The surface covered by the binder lies on a flagellar system protein from Pseudomonadota. It runs from the target's N-terminal strand, across a short helix, to an extended loop near the C-terminus, where hydrophobic side chains mix with charged ones and exposed backbone. All structures and binding effects described here were predicted by computation, with no input from experimental measurement.

Target sequence: MYTLNNELENLLTNVVNQAQQGGKVMLDSVPVDPNMLNQFQSTMPQVKEQMKAAGKDPVLLMPPQLRPLLARYARLFAPGLHVLSYNEVPDELELKIMGALM

Starting binder: SRFFKELAKIVKEIENAGPKKRKELKARFIFLFVRMRLRAKSSAEAEKLNKLFNKFLRYFRKGGVSVPELLRAIREFERANN

In silico complex, binder last:
């Protein structure tokens, strides 16, 4: 599986926190800047294909507050990339972190 | 270090935890794994961390490992990284 790079995780957490302070916003509808969308469009398919090439199910692991947002973009840019939060990891899933989404 | 102290604390707490608390402790353990794995400086350390944390997940599986076994694995990992 892949996880989030620490810098990306911190940036997304700040975006979500600021949007929630500004009013009632659904977590999957928080706006991100166009450069980050372009980066997801590029990087999410890449990590999905890298995991498939290694014979692994494509899973992206993250904190719970980011899962709705990143699940939306995974559905758009990398269909078949599974998005899990830490509390959703099945007992049967083998934990092997191959890298971090940049 | 404090990661190993926190891991051992989670393993001790999970022994007497109810279902809701067990799920919380599992999530905290996985969070610590991710933080430690991202700090690994070699592929050998990364593979040892993968093995340690998959041993932890066996606790939740049918026919899993025991709490004393998990604590032993944590201590052995800590000793090997000093």
């Amino acid at each position: 599986m892949y996880t989030l790079n620490n810098e990306l995780e911190n940036l997304l957490t700040n975006v979500v926190n600021q949007a929630q302070q500004g009013g009632k916003v659904m977590l999957d509808s928080v706006p991100v800047d166009p450069n980050m969308l372009n980066q997801f469009q590029s990087t999410m398919p890449q990590v999905k294909e890298q995991m498939k090439a290694a014979g692994k199910d494509p899973v992206l692991l993250m904190p719970p507050q980011l899962r709705p947002l990143l699940a939306r973009y995974a559905r758009l840019f990398a269909p078949g990339l599974h998005v899990l939060s830490y509390n959703e990891v099945p007992d049967e899933l083998e934990l092997k972190i191959m890298g971090a989404l940049m | 270090s404090r990661f190993f102290k926190e891991l051992a604390k989670i393993v001790k707490e999970i022994e007497n935890a109810g279902p809701k608390k067990r799920k919380e402790l599992k999530a905290r353990f996985i969070f610590l794994f991710v933080r430690m794995r991202l700090r690994a400086k070699s592929s050998a350390e990364a593979e040892k961390l993968n093995k340690l944390f998959n041993k932890f997940l066996r606790y939740f599986r049918k026919g899993g490992v025991s709490v004393p076994e998990l604590l032993r694995a944590i201590r052995e990992f800590e000793r090997a990284n000093n």

The starting binder laid its second helix against target Thr3, Tyr86, Asn87, Val89, Asp91 and Ile97, while its third helix and the following loop met target Asp91, Glu92 and Leu95. In each round, a script made replacements in the parent, meaning the best design up to that point.

## Round 1: position 38

Leu38Trp enlarged a second-helix residue that had only grazed target Thr3, Leu4, Asn6 and Ala100. Predicted affinity was about the same, and the starting design remained the parent. The tryptophan hydrogen-bonded to target Thr3 and the Leu4 backbone and lay against Asn5, Asn6 and Glu9. The cost of fitting a large ring onto this polar patch may have offset those gains.

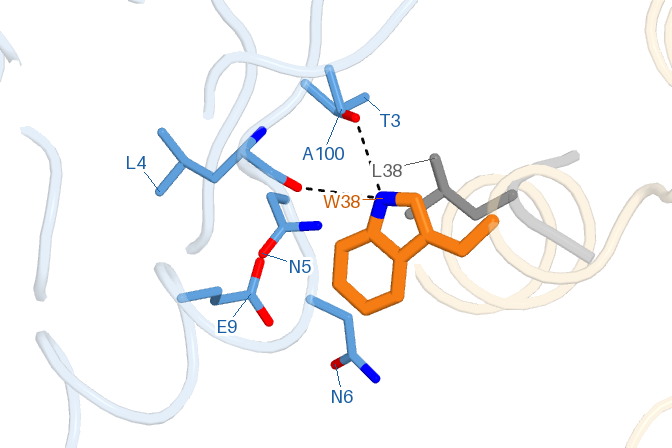
Leu38Trp beside target Thr3, Leu4, Asn5, Asn6, Glu9 and Ala100, with the old side chain in gray, the new one in orange and target residues in blue. Each close-up shows one of several predicted models, with close polar atoms joined by dashes; the description keeps to bonds found in a majority of the models.

## Round 2: positions 3, 26, 31 and 38

Phe3Tyr/Lys26Arg/Phe31Gly/Leu38Asn altered the binder's first two helices. Phe3 had no lasting target contact, Lys26 engaged the target's Val89 backbone and Asp91, Phe31 rested on target Tyr86, and Leu38 skimmed the target's N-terminal region. By the model, this design was far more likely to bind, and it became the parent.

Asn38 hydrogen-bonded to target Thr3, Asn6 and the Leu4 backbone, and nearby binder Arg35 gained bonds to target Asn6 and Asn10. Arg26 kept the lysine's interactions and added a hydrogen bond to the target's Pro90 backbone. Tyr3 and Gly31 made only faint contact, and binder Phe60 eased away from target Asp91. An amide can both donate and accept hydrogen bonds, which plausibly suited this polar patch, but no single replacement could be given the credit.

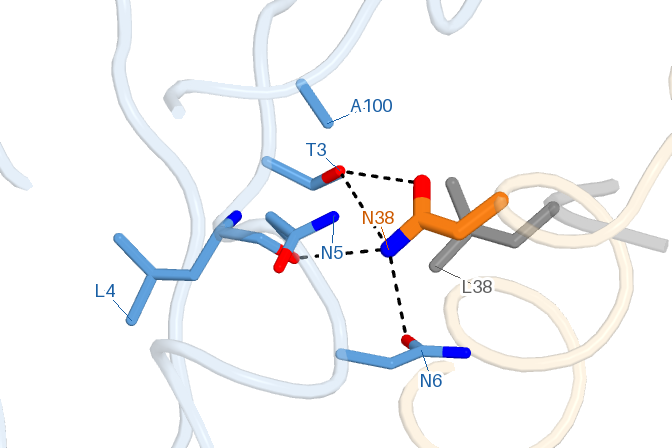
Leu38Asn with target Thr3, Leu4, Asn5, Asn6 and Ala100.

## Round 3: position 67

Val67Ala shortened a fourth-helix residue with no persistent target contact. It was predicted to be tolerated, without displacing the parent. Alanine also stayed clear of the target, probably explaining the lack of effect.

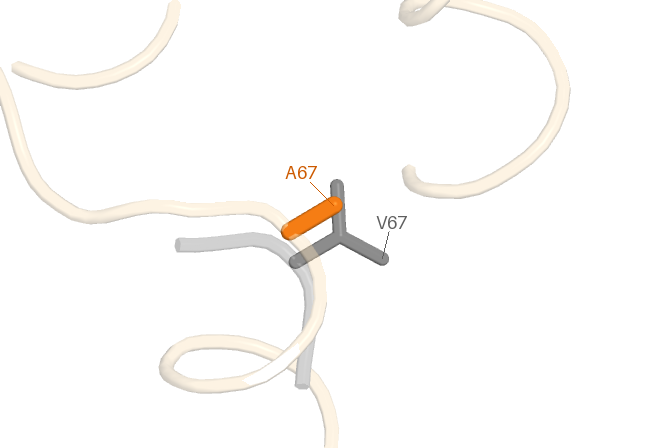
Val67Ala, with no target residue near enough to draw.

## Round 4: position 78

Glu78Ala removed a charge from the fourth helix, away from the interface. Predicted affinity hardly moved, and the parent was kept. The alanine made no contact either, so this charge apparently mattered little.

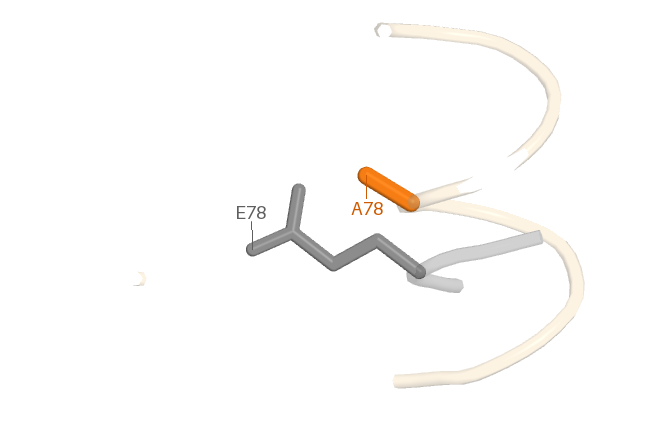
Glu78Ala, with no target residue within drawing range.

## Round 5: position 38

Asn38His exchanged the amide that bonded to target Thr3, Asn6 and the Leu4 backbone for a ring. The variant was less likely to bind, by the model, and was dropped. Histidine kept the bonds to target Thr3 and Asn6 but missed the Leu4 backbone, while binder Arg35 lost its hold on Asn6 and a salt bridge to target Glu9. The compact amide seemed to fit this shared network better.

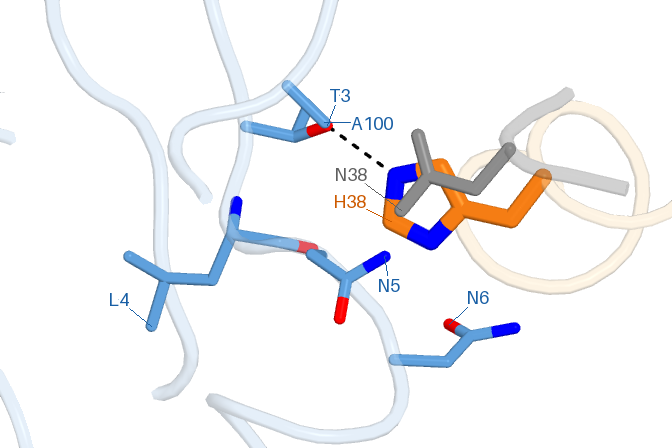
Asn38His among target Thr3, Leu4, Asn5, Asn6 and Ala100.

## Round 6: positions 3, 35, 53 and 54

Tyr3Phe/Arg35Asp/Phe53Leu/Asn54Tyr spanned three binder helices. Tyr3 had brushed target Asn6, and Arg35 had engaged Asn6, Glu9 and Asn10. In the third helix, Phe53 lay against target Leu95, while Asn54 touched Glu94 and bonded to the Leu95 backbone. The set was predicted to be damaging and was discarded.

Asp35 held only target Asn6, Tyr54 lost the backbone bond, and Phe3 made no steady contact. Leu53 still met target Leu95, though binder Phe33 left target Ile97. Putting a negative charge near target Glu9 was a plausible cause, but it was not tested alone.

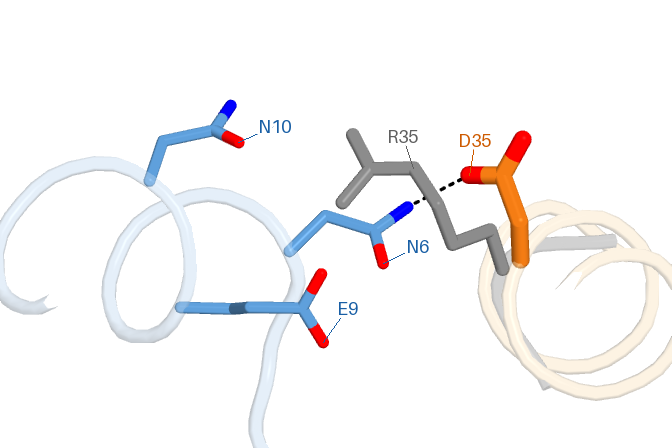
Arg35Asp with target Asn6, Glu9 and Asn10.

## Round 7: position 76

Glu76Asp trimmed a fourth-helix side chain that had no stable contact with the target. The model found binding about equally likely, so the parent stood. Aspartate kept the charge and likewise stayed out of the interface.

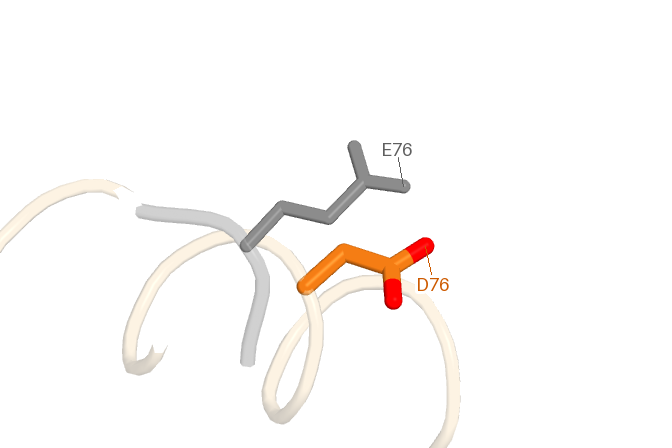
Glu76Asp, with no target residue close enough to show.

## Round 8: position 31

Gly31Arg added a long, charged side chain where the binder only skimmed target Tyr86. Predicted affinity was essentially unchanged, and glycine was retained. The arginine lay against target Tyr86 and formed a salt bridge with Glu9. Binder Arg35 already paired with that glutamate, so another partner may have added little.

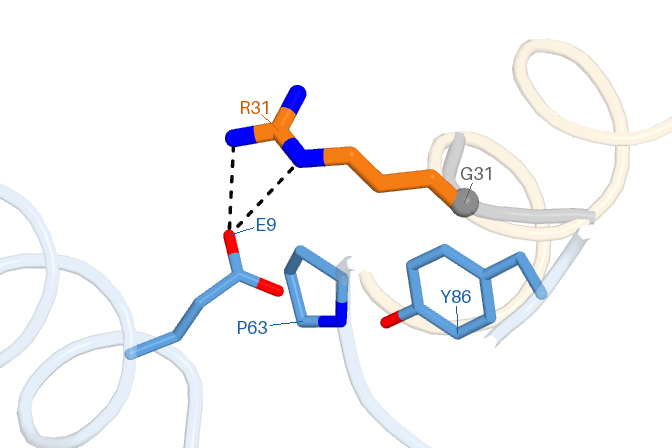
Gly31Arg near target Glu9, Pro63 and Tyr86.

## Round 9: position 27

Ala27Asp introduced a charge at a second-helix position touching target Tyr86 and Asn87. This was predicted to be tolerated but was not carried forward. Aspartate kept both contacts. Binder Arg26 and Arg61 gained bonds to the target backbone at Tyr86 and Glu92, respectively, while binder Ile30 lost touch with target Val89. These shifts may have balanced out.

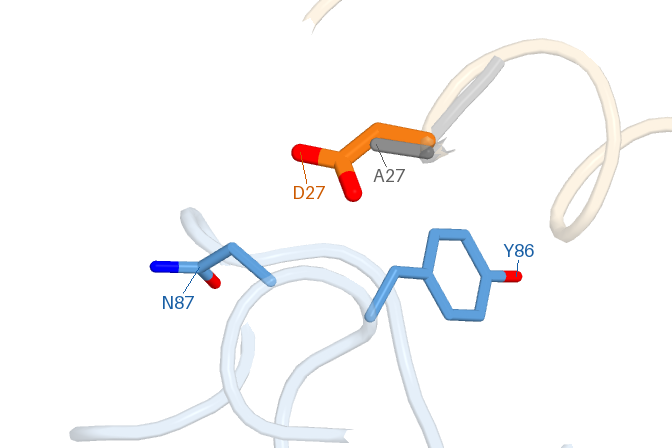
Ala27Asp against target Tyr86 and Asn87.

## Round 10: position 53

Phe53Leu, now made alone, replaced the aromatic ring resting on target Leu95. Predicted affinity was higher, and the variant became the parent. Leucine preserved that contact, although binder Phe33 lost its contact with target Ile97. The contacts did not explain the gain; a smaller side chain may simply have fitted more comfortably. The result suggested that the loss in round 6 came from the other replacements.

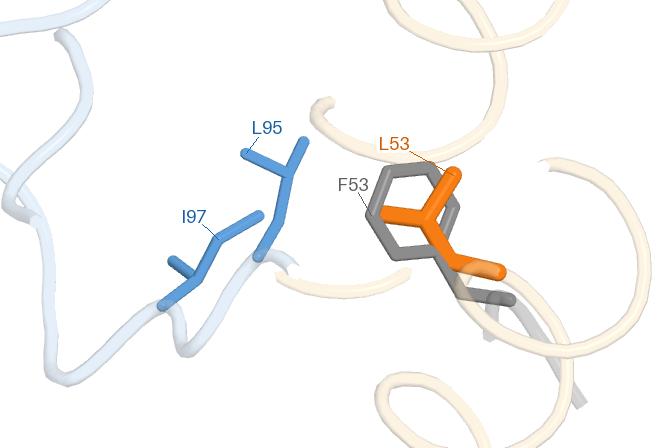
Phe53Leu beside target Leu95 and Ile97.

## Round 11: position 50

Asn50Tyr changed a third-helix residue that hydrogen-bonded to the backbone of target Ile97. The replacement was predicted to be advantageous and was adopted into the parent.

Tyrosine kept the bond and also lay against target Leu95 and Lys96. Binder Phe33 now met target Leu95 and Ile97, and binder Leu57 reached target Asp91, while the binder gave up some contacts with target Tyr86, Pro90 and Glu94. Tyrosine probably suited this loop because its ring could cover nonpolar surface while its hydroxyl could satisfy exposed backbone.

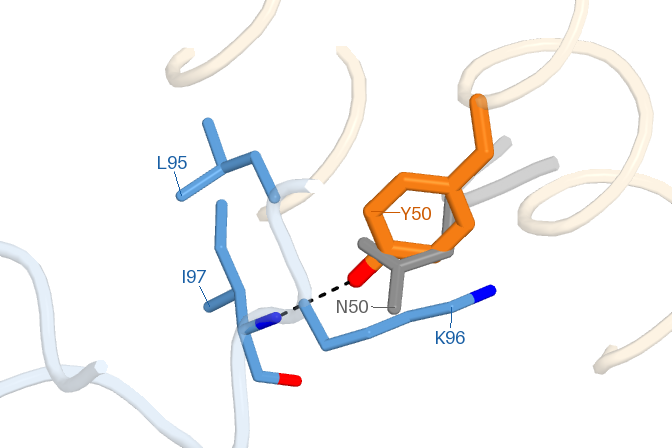
Asn50Tyr with target Leu95, Lys96 and Ile97.

## Round 12: positions 27, 37, 47 and 60

Ala27Ile/Arg37Met/Glu47Asp/Phe60Leu involved four points of contact. Ala27 touched target Asn87, Arg37 lay along target Ile97 and bonded to its backbone, Glu47 paired with target Lys96, and Phe60 grazed target Asp91. By the model, binding was about as likely as before, and the parent was unchanged.

Ile27 spread across target Pro64, Tyr86 and Asn87. Met37 still lay along target Ile97 but lacked the hydrogen bond, Asp47 lost the salt bridge, and Leu60 remained marginal. Gains and losses may have cancelled, or the lost polar contacts may have been worth little.

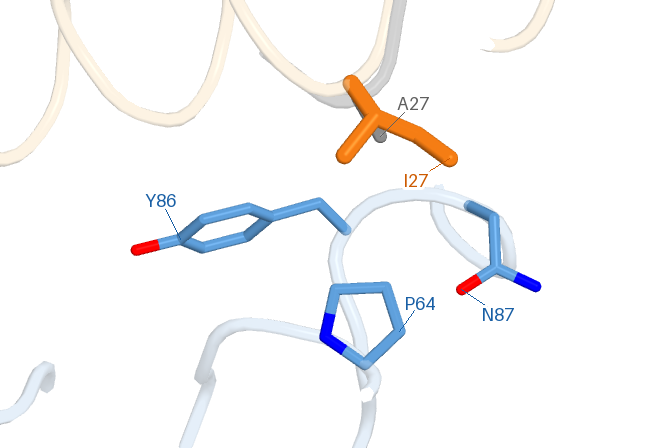
Ala27Ile with target Pro64, Tyr86 and Asn87.

## Round 13: positions 20, 32, 39 and 50

Lys20Ala/Leu32Val/Arg39Ala/Tyr50Asn shortened four binder side chains. Lys20 and Leu32 had no lasting target contact, Arg39 brushed target Asn6, and Tyr50 engaged target Leu95, Lys96 and Ile97. Predicted affinity was lower, so the set was rejected.

Asn50 only grazed target Ile97, and the other new residues remained marginal or out of contact. Binder Phe33 left target Leu95, and binder Asn38 left target Asn6. Given round 11, losing the tyrosine was the likeliest cause, though the others may have contributed.

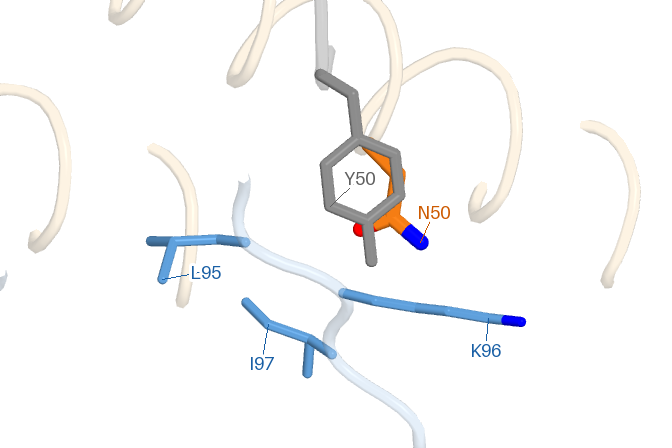
Tyr50Asn beside target Leu95, Lys96 and Ile97.

## Round 14: positions 12, 31, 35 and 47

In Lys12Val/Gly31Arg/Arg35Lys/Glu47Asp, only Lys12, in the first helix, had been away from the interface. Gly31 skimmed target Tyr86, Arg35 held target Asn6, Glu9 and Asn10, and Glu47 paired with target Lys96. The design was far less likely to bind, by the model, and was not kept.

Lys35 reproduced the arginine's contacts, Arg31 met target Glu9 and Tyr86, and Val12 touched no target residue. Asp47 lost the salt bridge, but that had also happened in round 12 with no net predicted penalty. The contacts therefore left this large drop unexplained.

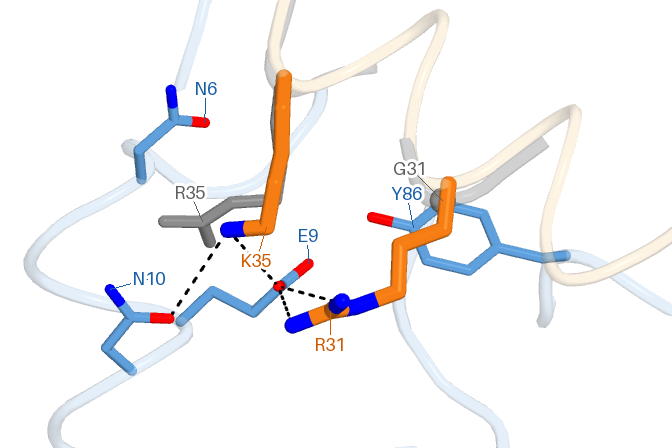
Arg35Lys and Gly31Arg with target Asn6, Glu9, Asn10 and Tyr86.

## Round 15: position 37

Arg37Ile replaced the second-helix side chain that ran along target Ile97 and bonded to its backbone. It was predicted to be severely damaging, and arginine stayed. Isoleucine scarcely reached target Ile97, and binder Phe33 lost both target Leu95 and Ile97. Methionine had also lacked the hydrogen bond, yet was tolerated within the round 12 set. Length and flexibility thus seemed more important here than the bond alone.

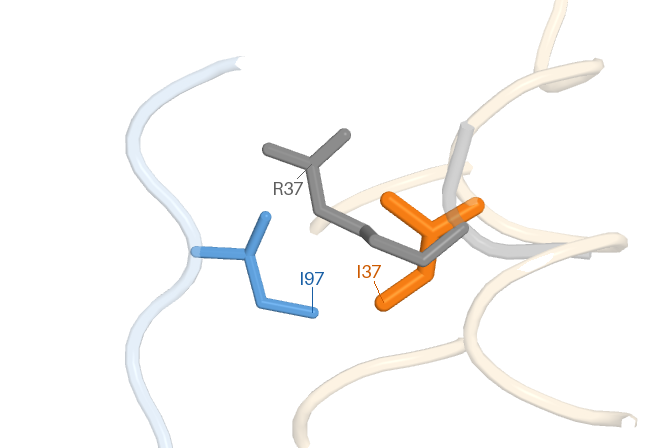
Arg37Ile next to target Ile97.

## Round 16: position 30

Ile30Trp enlarged a second-helix residue resting on target Tyr86. Predicted affinity was much lower, and the parent was retained. Tryptophan reached target Leu61, Tyr86, Val89 and Leu95, but binder Phe33, Tyr50 and Leu53 all lost contact with Leu95. The bulky ring probably crowded out the cluster around that leucine.

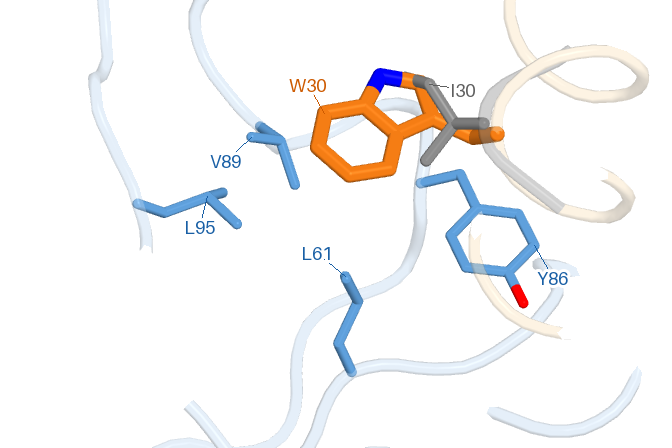
Ile30Trp among target Leu61, Tyr86, Val89 and Leu95.

## Round 17: positions 26, 35, 37 and 38

Arg26Ser/Arg35Gln/Arg37Lys/Asn38Ser changed the polar contacts along the binder's second helix. Arg26 had held target Val89 and Asp91, Arg37 had held Ile97, and Arg35 and Asn38 had bonded to the target's N-terminal region. The model made this variant much less likely to bind, and it was set aside.

The binder adopted a different pose. Ser26 and Gln35 had no steady contacts, Ser38 brushed target Asn6 and Asn10, and Lys37 moved over to target Asn6 and Glu9. Removing several anchors together probably freed the helix to shift, although their separate roles could not be resolved.

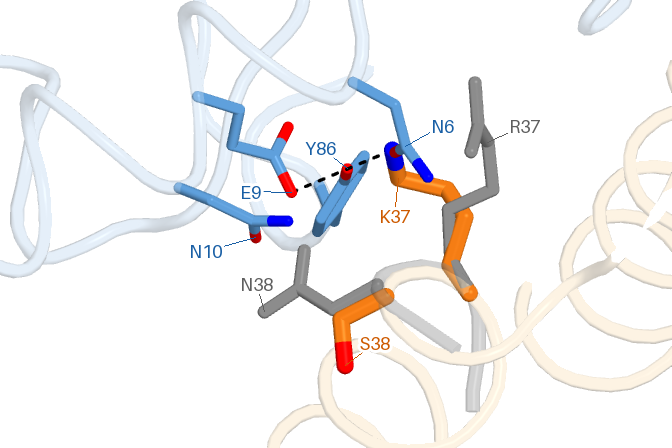
Asn38Ser and Arg37Lys with target Asn6, Glu9, Asn10 and Tyr86, the old binder being overlaid on the new pose.

## Round 18: position 51

Lys51Asp reversed a charge in the third helix at a position with no persistent target contact. It was predicted to be tolerated and did not replace the parent. Aspartate also made no contact, which likely explained the neutral result.

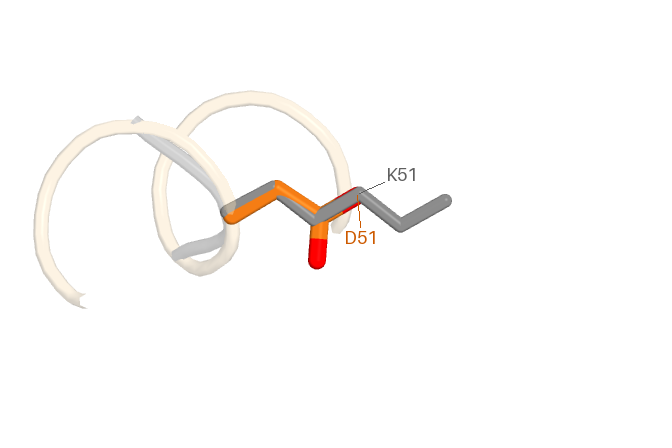
Lys51Asp, with no target residue near enough to appear.

## The resulting design and the target's preferences

The best design came from round 11 and carried Phe3Tyr/Lys26Arg/Phe31Gly/Leu38Asn/Asn50Tyr/Phe53Leu. Its predicted affinity was far higher than that of the starting binder, and its interface was modelled with confidence.

Final binder: SRYFKELAKIVKEIENAGPKKRKELRARFIGLFVRMRNRAKSSAEAEKLYKLLNKFLRYFRKGGVSVPELLRAIREFERANN

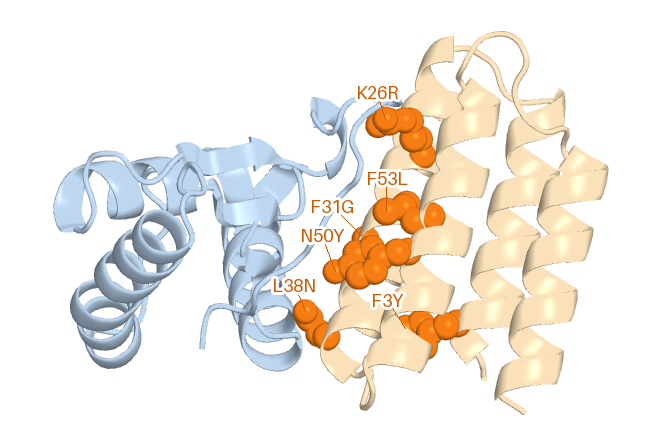
The whole final complex, with the target in pale blue, the binder in pale orange and side chains that differ from the start as orange spheres.

At the target's N-terminal patch, the predictions favored a polar network: a compact amide at binder position 38 for target Thr3, Asn6 and the Leu4 backbone, and arginine at 35 for target Asn6, Glu9 and Asn10. Binder Arg26 held the target's Val89 backbone and Asp91, with binder Leu57 and Arg61 also meeting that part of the loop. The preferences at 26 and 35 rested only on combined replacements.

Around target Leu95 and Ile97, the predictions favored a closely fitted hydrophobic cluster, with tyrosine at binder position 50, leucine at 53 and a long, flexible side chain at 37, alongside Phe33. Binder Ile30 and Val34 covered target Tyr86. Positions 27 and 31 accepted varied side chains, and single replacements away from the interface made little predicted difference.

The predictions argued against tryptophan at binder position 30, a short branched residue at 37, histidine in place of Asn38 and, less certainly, a negative charge at 35. They also disfavored removing several polar anchors at once. Added contacts alone did not raise predicted affinity, least of all when they came at the expense of the cluster around target Leu95.